Side-chain swaps in a minibinder against a bacterial GNAT acetyltransferase

The target is a bacterial acetyltransferase of the GNAT family: MIEEIAVAPLALDEAEAVAELARLIWHAHYPGIISVEQIDYMLRERYKPGLIRQTLARGDRWLVARAGDVLLGFAHGYALMDGDYKLDKLYVHPDYQRHGIGHLLMDLMAEHAHRHGSRRLVLRVNRHNAKAIAAYRKYGFEVLVPIVEDIGSGYVMDDYVMTKNLETA

The starting design is a 67-residue minibinder: GPKKRANLTFSAELPDGSRARVWFFPEVEADEPDEALEEEERIAERAAKRLLQRAVDGEDAKDDLNQ

Folding the sequences together gives this model.
């Protein structure tokens, strides 16, 4: 376990650090699942610092975990209108995986969603991302449906929607 | 807008005699009731206790959650 972890809401001036870490993570994790061209396209579309700040300003929940000046991971989520809570992003620096950071961030997001009235967590994961699917099942998620979304420029997101009920306690 | 935040720390002794520490900085808008910040503090405490308990128990975190 990393001996000193700090967890805080994302500050507006940290959006660039999140975008930089996302680039590192995606290039380490997603080759073999999607093409490098699709990785670069999705990073440009989803991790612009201005877009990150816009989601912060509208009230979305962003958390970062750090050890000193090293950004270890981040999470992003928001409530949907139907009692679902979307866990939109959950990512951990590849050199700091297997230290419980992902579980810490997930626990914080799940507890927040539950206490603020959501009944179910919802996420999407590429259907070929077998490691992530297995980890989410272990955490208590189940596959709800497959979904294929056209994301422009000839690319698709070929995902499962996975859910976890928050009212099982 | 202006914020209010707490500074929390939780720690536990690990099986090897070392100490693990987690710091939390929960925050809400300054115009939120104090109860909102207290709620975030309780969330932080439960999450910290789960993390530290897994580490104390030697629980394997090899299947890290990563989208």
């Amino acid at each position: 376990m990393i001996e000193e972890i700090a967890v805080a809401p994302l500050a507006l001036d940290e959006a660039e650090a999140v975008a930089e870490l996302a680039r590192l993570i995606w290039h380490a994790h997603y080759p073999g699942i999607i093409s490098v061209e699709q990785i670069d396209y999705m990073l440009r579309e989803r991790y612009k610092p201005g877009l990150i700040r816009q989601t912060l300003a509208r009230g979305d929940r962003w958390l970062v975990a750090r050890a000193g000046d090293v950004l270890l991971g981040f999470a992003h989520g928001y409530a949907l209108m139907d009692g679902d809570y979307k866990l939109d992003k959950l990512y951990v620096h590849p050199d700091y995986q297997r230290h419980g950071i992902g579980h810490l961030l997930m626990d914080l997001m799940a507890e927040h969603a539950h206490r603020h009235g959501s009944r179910r967590l919802v996420l999407r994961v590429n259907r070929h991302n077998a490691k992530a699917i297995a980890a989410y099942r272990k955490y208590g998620f189940e596959v709800l449906v497959p979904i294929v979304e056209d994301i422009g420029s000839g690319y698709v997101m070929d995902d499962y929607v996975m859910t976890k009920n928050l009212e099982t306690a | 807008g202006p914020k209010k935040r707490a500074n929390l720390t939780f720690s536990a002794e690990l099986p090897d005699g070392s100490r693990a520490r987690v710091w939390f900085f929960p925050e809400v808008e300054a115009d939120e009731p104090d109860e909102a910040l207290e709620e975030e503090e309780r969330i932080a405490e439960r999450a910290a206790k789960r993390l530290l308990q897994r580490a104390v128990d030697g629980e394997d975190a090899k299947d890290d959650l990563n989208q």

The site has three parts. The target's edge strand, Glu3 to Val7, pairs backbone to backbone with binder Arg21, Trp23 and Phe25. Beside it, a target helix offers Leu104 and Leu108 to the binder's nonpolar side chains, and Asp107, Glu111 and Arg115 to charges on the binder's helix. The binder's tail runs past the target's Gln97 to Gly100 loop into a pocket lined by Met106, Ala135 and Tyr136.

All structures here are predicted, and every effect on binding is computed from them rather than measured. Each mutant is built on and compared with the current lead, the best design so far.

The first mutant combines E39Y and L52S, and its predicted affinity is reduced. Binder Glu39 forms a salt bridge with target Arg115, whereas tyrosine only rests against it. Ser52 gives up a faint contact with target Met1. New salt bridges appear in the tail, but binder Glu40 loses target Arg61 and His112, so weaker polar pairing along the helix may be the cost.

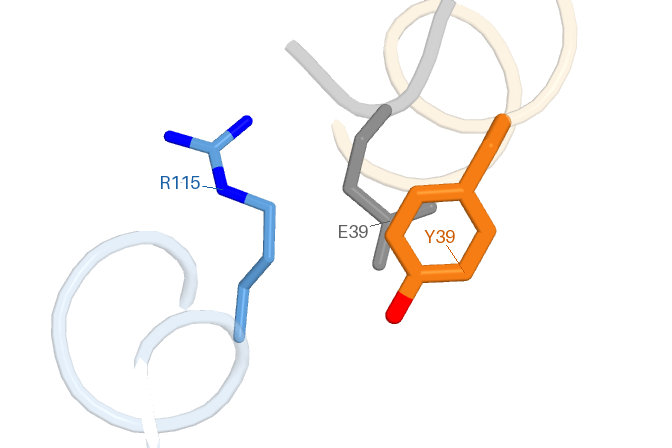
E39Y beside target Arg115, with the old side chain gray, the new one orange and target residues blue. Throughout, dashed lines are the polar contacts of just the one model drawn; the text follows the consensus of the predictions, so the two can differ.

Taken as a whole, the R21E, E39D, I43R and A61T mutant may well bind far less tightly than the current lead, as the prediction finds no reliable placement for it. Charge repulsion is a plausible cause. Binder Arg21 pairs with target Glu4 and becomes an acid, while binder Ile43 lies against target Leu108 and Arg115 and becomes a base. No single swap can be blamed.

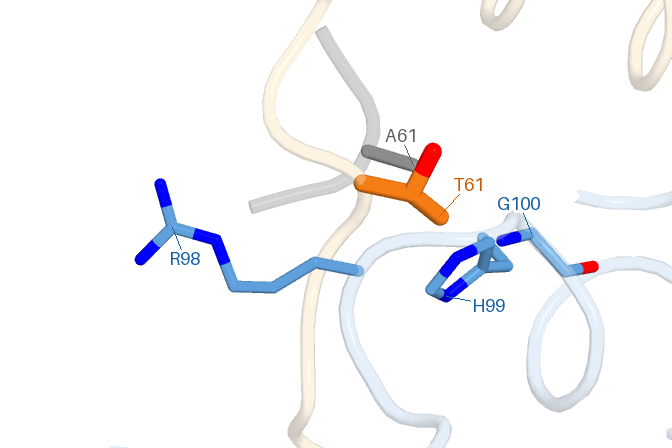
A61T with target Arg98, His99 and Gly100.

Next come F25P, R46E, R50K and Q67I, and predicted binding worsens greatly. The binder's position becomes uncertain, so only the old contacts offer clues. Proline lacks the amide hydrogen with which binder Phe25 could bond to target Val7, and Glu46 would put an acid where arginine pairs with target Glu111.

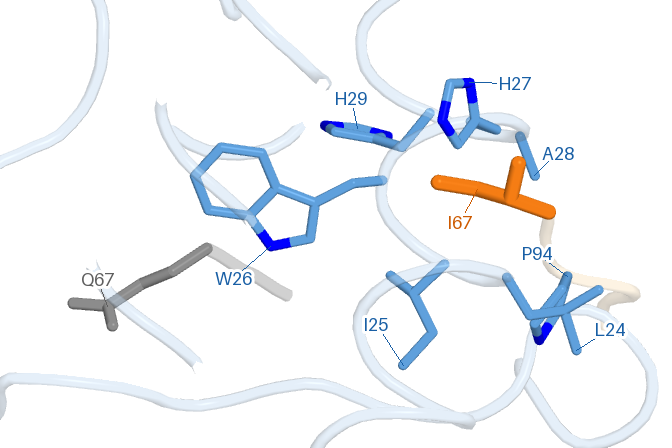
Q67I, laid onto the earlier design's pose, with target Leu24 to His29 and Pro94.

K62A leaves the modelled binder about as sticky as before. Binder Lys62 leans on target Arg98, while alanine only grazes target His103. The tail trades salt bridges: binder Asp60 gains one to target Arg98, and binder Asp63 loses one to target Lys138. These changes may roughly cancel, and the swap is not kept.

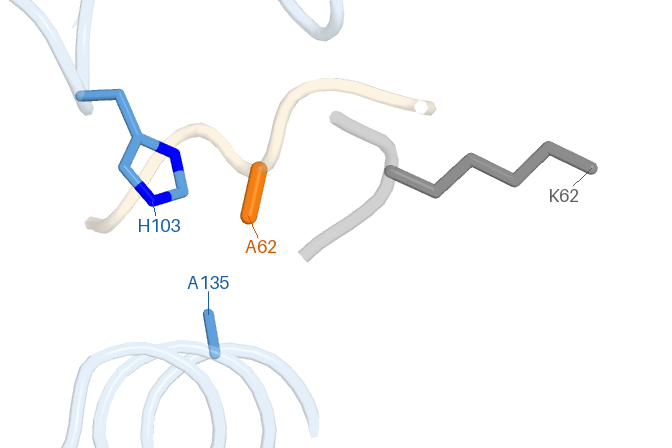
K62A, with the old binder laid onto the new pose, near target His103 and Ala135.

L65F appears to have little effect on predicted binding. The ring keeps leucine's neighbors in the target pocket, including Leu90, Met106 and Tyr136, and also reaches Tyr139. A backbone hydrogen bond to target Tyr136 passes from binder Gln67 to Phe65. The pocket seems to accept a larger nonpolar group without rewarding it, and leucine stays.

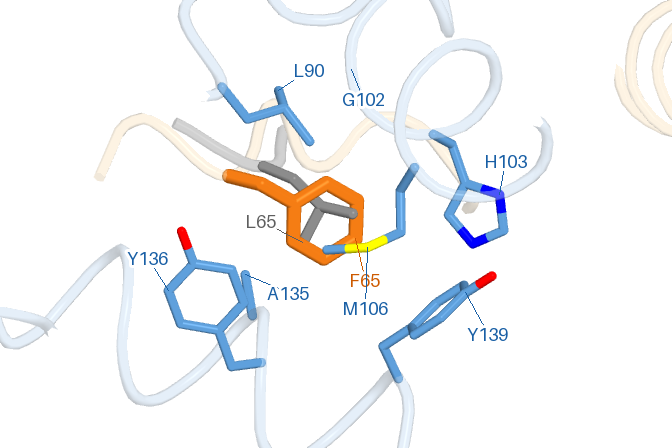
L65F among target Leu90, Met106, Ala135, Tyr136 and Tyr139.

Now set E40L, A44M, D64V and Q67Y against the current lead: the mutant is predicted to bind far more weakly, with no trustworthy docked arrangement. In the lead, binder Glu40 bonds to target Arg61 and His112, Asp64 to the backbone of target Arg98, and Gln67 to the target backbone around Lys89. Replacing these side chains probably removes several polar anchors at once, and Met44 adds bulk near target Leu108.

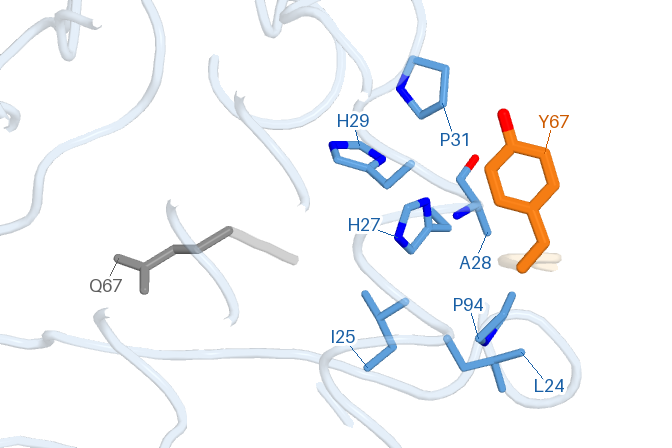
Q67Y, laid onto the earlier design's pose, near target Ile25, His29, Pro31 and Pro94.

Computed affinity after A20G, R21V, F25M and D64V is sharply reduced, and the complex is too uncertain to read. Three swaps fall along the binder's pairing strand, where glycine may loosen the backbone and Val21 cannot form a salt bridge with target Glu4. In the tail, Val64 again removes a side chain that bonds to target Arg98.

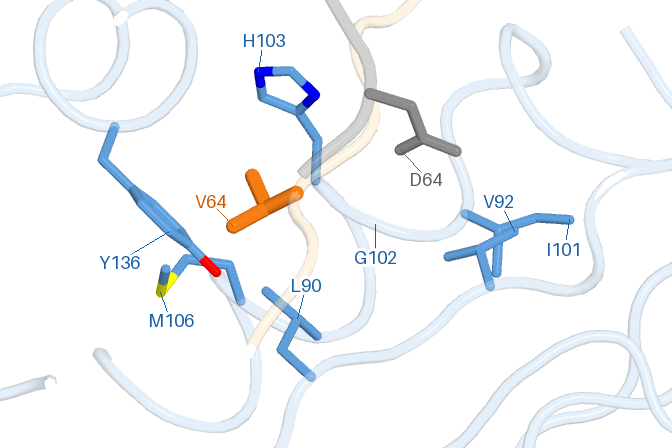
D64V, laid onto the earlier design's pose, with target Leu90, Val92, His103, Met106 and Tyr136.

Taken alone, the L51F mutant is expected to bind far more tightly than the current lead. On the binder's helix, Leu51 touches target Met1, Gly100 and Leu104. Phenylalanine keeps the latter two and reaches Ile5 in place of Met1. The broad ring probably fills the nonpolar space between the target's strand and helix more completely. This mutant becomes the current lead.

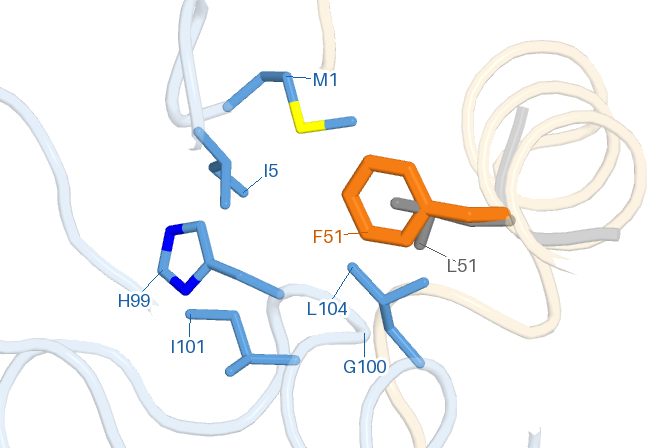
L51F with target Met1, Ile5, Gly100 and Leu104.

For F25V, E39Q, E40D and A61H, the predicted consequence is much worse binding. Binder Val25 preserves the backbone bond to target Val7. However, Gln39 loses the salt bridge to target Arg115, and the shorter Asp40 holds neither target Arg61 nor Arg115. His61 exchanges a backbone bond to target His99 for contact with Arg98. Lost charge pairing may contribute, though the four effects are entangled.

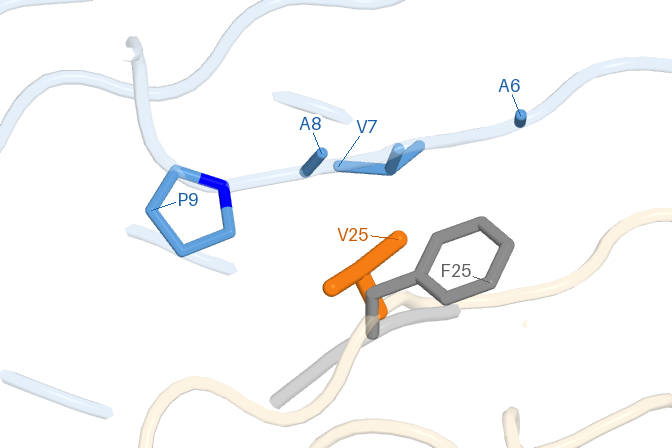
F25V beside target Ala6, Val7, Ala8 and Pro9.

A47L with A55I renders the binder less sticky in the model. Both enlarge side chains on its helix: Leu47 touches target Asp107 as well as Leu108, and Ile55 settles against target Met1. Yet binder Glu39, Glu40 and Arg50 lose salt bridges to target Arg115, Arg61 and Glu111, respectively. The extra bulk may shift helices that already fit closely.

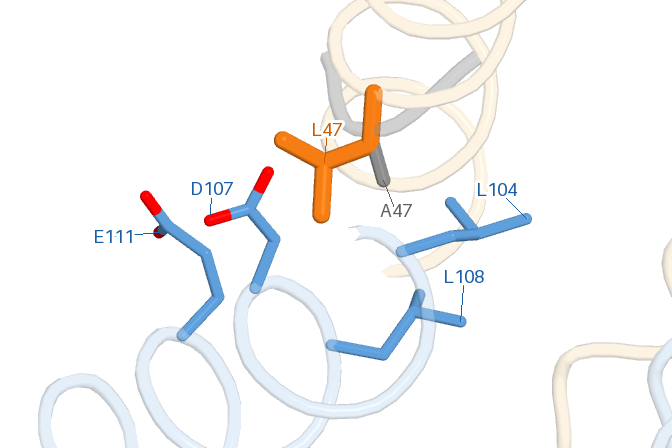
A47L with target Leu104, Asp107, Leu108 and Glu111.

W23V, E27F, R46H and A61L together appear to leave predicted binding about unchanged. Binder Val23 keeps the bonds to target Ile5 and Val7, which need only backbone atoms, and Phe27 still meets target Pro9. Binder positions 46 and 50 lose their salt bridges to target Glu111, and Leu61 loses the backbone bond to target His99. New packing of binder Ile43 against target Leu108 and His112 may compensate. These swaps are not carried forward.

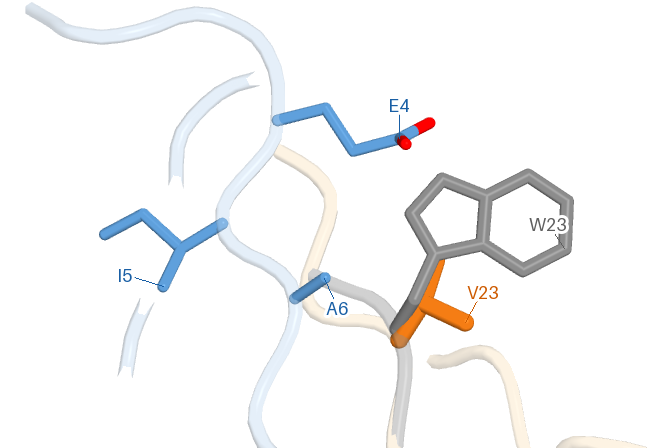
W23V beside target Glu4, Ile5 and Ala6.

So, F25V by itself versus the current lead: the mutant's modelled binding is weaker. Both side chains touch target Ala8, and the backbone bond to target Val7 survives, so local contacts do not explain the result. Far away, binder Asp64 loses its bond to target Arg98. This swap may account for part of the larger loss in the earlier mutant containing it.

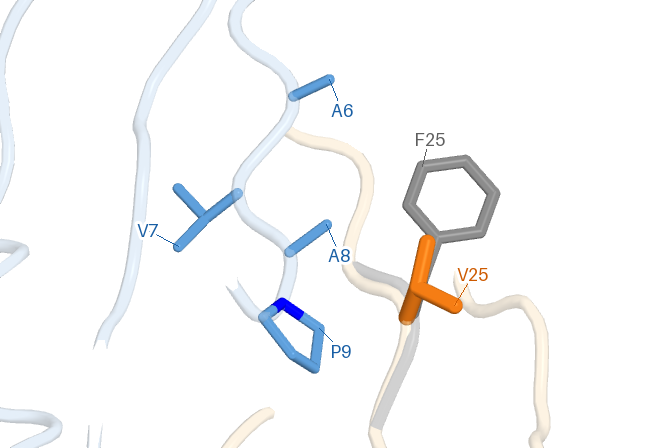
The single swap F25V with target Ala6 to Pro9.

Predicted affinity after A20R and K62E is improved. Binder Ala20 hardly reaches target Glu3, whereas arginine donates a hydrogen bond to the backbone of target Ile2. Binder position 62 moves from brushing target Arg98 to brushing Lys138, and an acid should suit those basic surroundings better than lysine. Either swap could be responsible, and both enter the current lead.

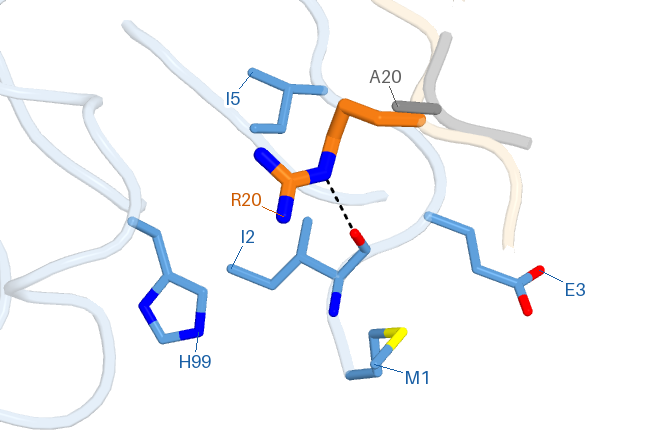
A20R with target Met1, Ile2, Glu3, Ile5 and His99.

Taken together, R20L, E39A, D60L and N66D may well tighten binding, according to the prediction. Binder Leu20 gives up the bond to target Ile2 and lies against Glu3, Ala39 still touches target Arg115, and Leu60 covers target Gly100 as well as His99. Binder Asn66 bonds to the backbone of target Val92, while aspartate packs there, bonds to target Gln97 and Arg98, and forms a salt bridge with Lys131. Added packing and a matched charge could both help. All four swaps join the current lead.

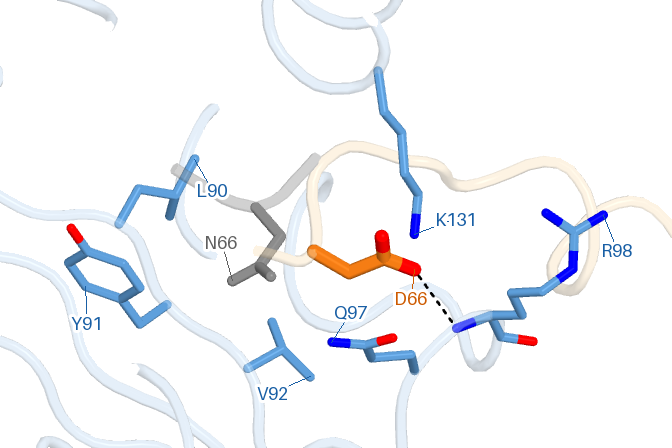
N66D among target Val92, Gln97, Arg98 and Lys131.

It is the reversal L20R that we consider next, and computed binding worsens. Arginine regains its bond to target Ile2 but gives up the packing on Glu3, and binder Glu62 loses a backbone bond to target Lys138. This single swap shows that leucine is preferred in this background, perhaps because a hydrogen bond near the end of the target chain gains little over bonding to water.

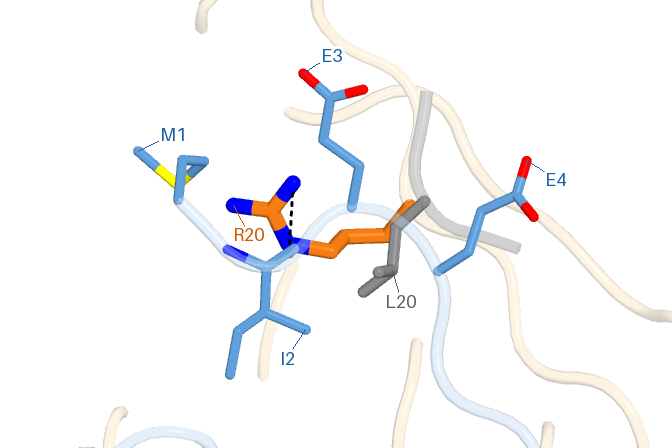
L20R beside target Met1 to Glu4.

V22L, E27V, I43H and D66H make the binder less sticky in the prediction. The first three keep their target partners: Ile5 for Leu22, Pro9 for Val27, and Glu111 and Arg115 for His43. Binder His66 stays near target Val92 and Gln97 but loses the bond to Arg98 and the salt bridge to Lys131. The missing negative charge is the most visible suspect, although it is not tested alone.

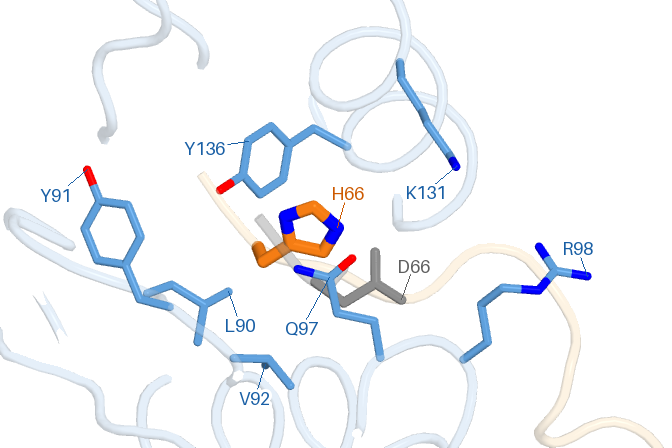
D66H with target Val92, Gln97, Arg98 and Lys131.

R54N with D66E appears to impair modelled binding. Binder Arg54 lies on target His103 and pairs with Asp107, and the shorter asparagine holds neither. Glu66 retains its charge but shifts to target Tyr30, Leu90 and Tyr91, leaving Lys131 behind. Side-chain length may therefore matter at both binder positions.

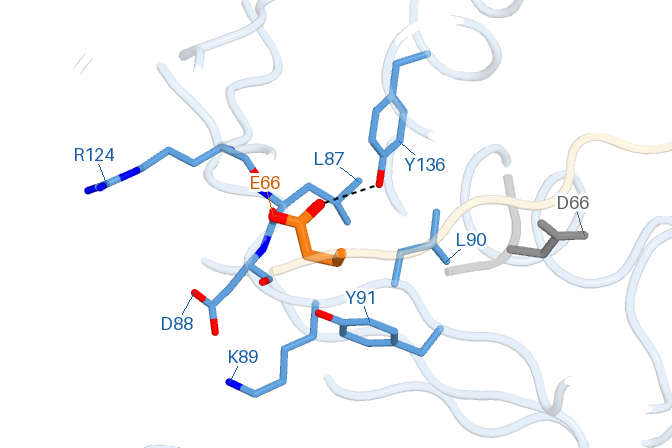
D66E, with the old binder laid onto the new pose, near target Leu87 to Tyr91, Arg124 and Tyr136.

Compare the L20Y and F51W mutant with the current lead: it is predicted to bind more weakly. Binder Tyr20 adds contact with target Ile2. Trp51 keeps phenylalanine's partners and adds hydrogen bonds to the backbone of target His99 and Gly100, while binder Leu60 loses its contact with that glycine. The contacts give no clear reason for the decline, though the larger ring may crowd the loop.

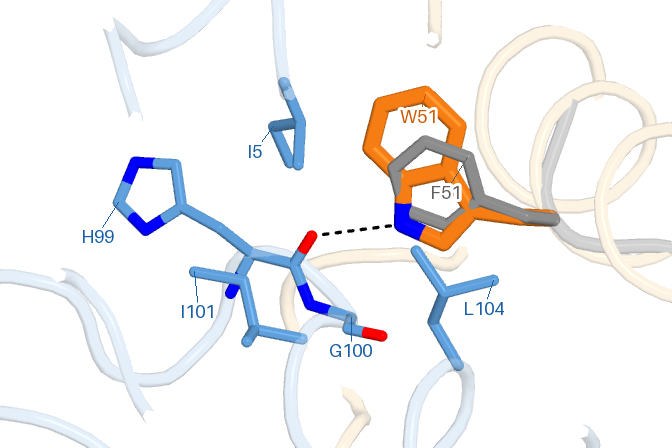
F51W with target Ile5, His99, Gly100, Ile101 and Leu104.

Expected affinity after F24Q and I43H is greatly reduced. Binder Phe24 spans target Val7, Leu104 and Leu108, but glutamine touches only Leu108. His43 keeps isoleucine's contacts with target Glu111 and Arg115. The likelier cause is a polar amide replacing a ring in a nonpolar cluster, though histidine may share the cost.

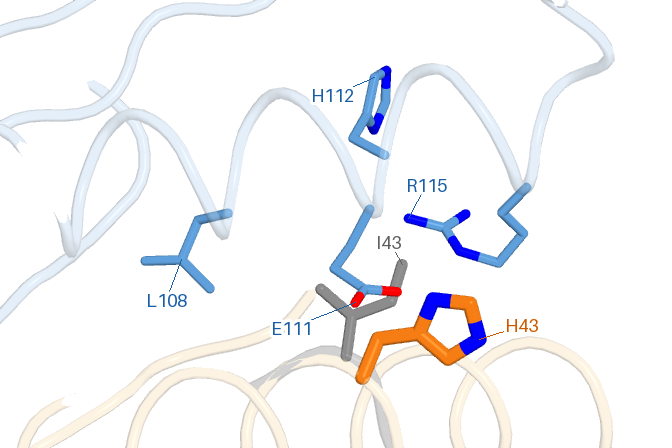
I43H with target Leu108, Glu111, His112 and Arg115.

The best design overall is the lead formed by R20L, E39A, D60L and N66D. It differs from the start by A20L, E39A, L51F, D60L, K62E and N66D, and it is predicted to bind far better, with a confidently modelled interface.

Its sequence is: GPKKRANLTFSAELPDGSRLRVWFFPEVEADEPDEALEAEERIAERAAKRFLQRAVDGELAEDDLDQ

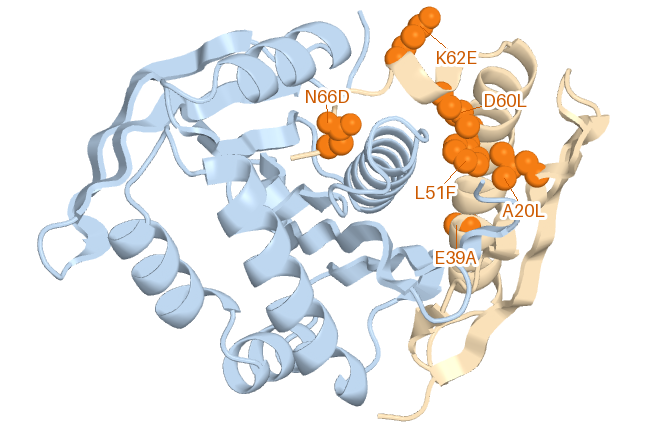
The whole final complex, with the target pale blue, the binder pale orange and side chains that differ from the start as orange spheres.

The predictions favor a binder whose backbone at positions 21, 23 and 25 pairs with the target's edge strand, and whose phenylalanines at 24 and 51 cover target Ile5, Val7, Leu104 and Leu108. Single swaps support phenylalanine over leucine at 51, phenylalanine over valine at 25, and leucine over arginine at 20. On the binder's helix, the favored design keeps a small Ala47, a nonpolar Ile43, and arginines at 46, 50 and 54 facing target Asp107 and Glu111. Its tail puts Leu60 on the target loop, Leu65 in the pocket, where phenylalanine does about as well, and aspartates at 64 and 66 opposite target Lys138 and Lys131.

The evidence on what to avoid comes mostly from combined swaps and is less certain. The predictions disfavor mutants with a polar residue at binder position 24, proline at 25, extra bulk at 47 and 55, tryptophan at 51, or charges that match their target neighbors. They also disfavor those that shorten Arg54 or replace the tail's polar Asp64, Asp66 and Gln67.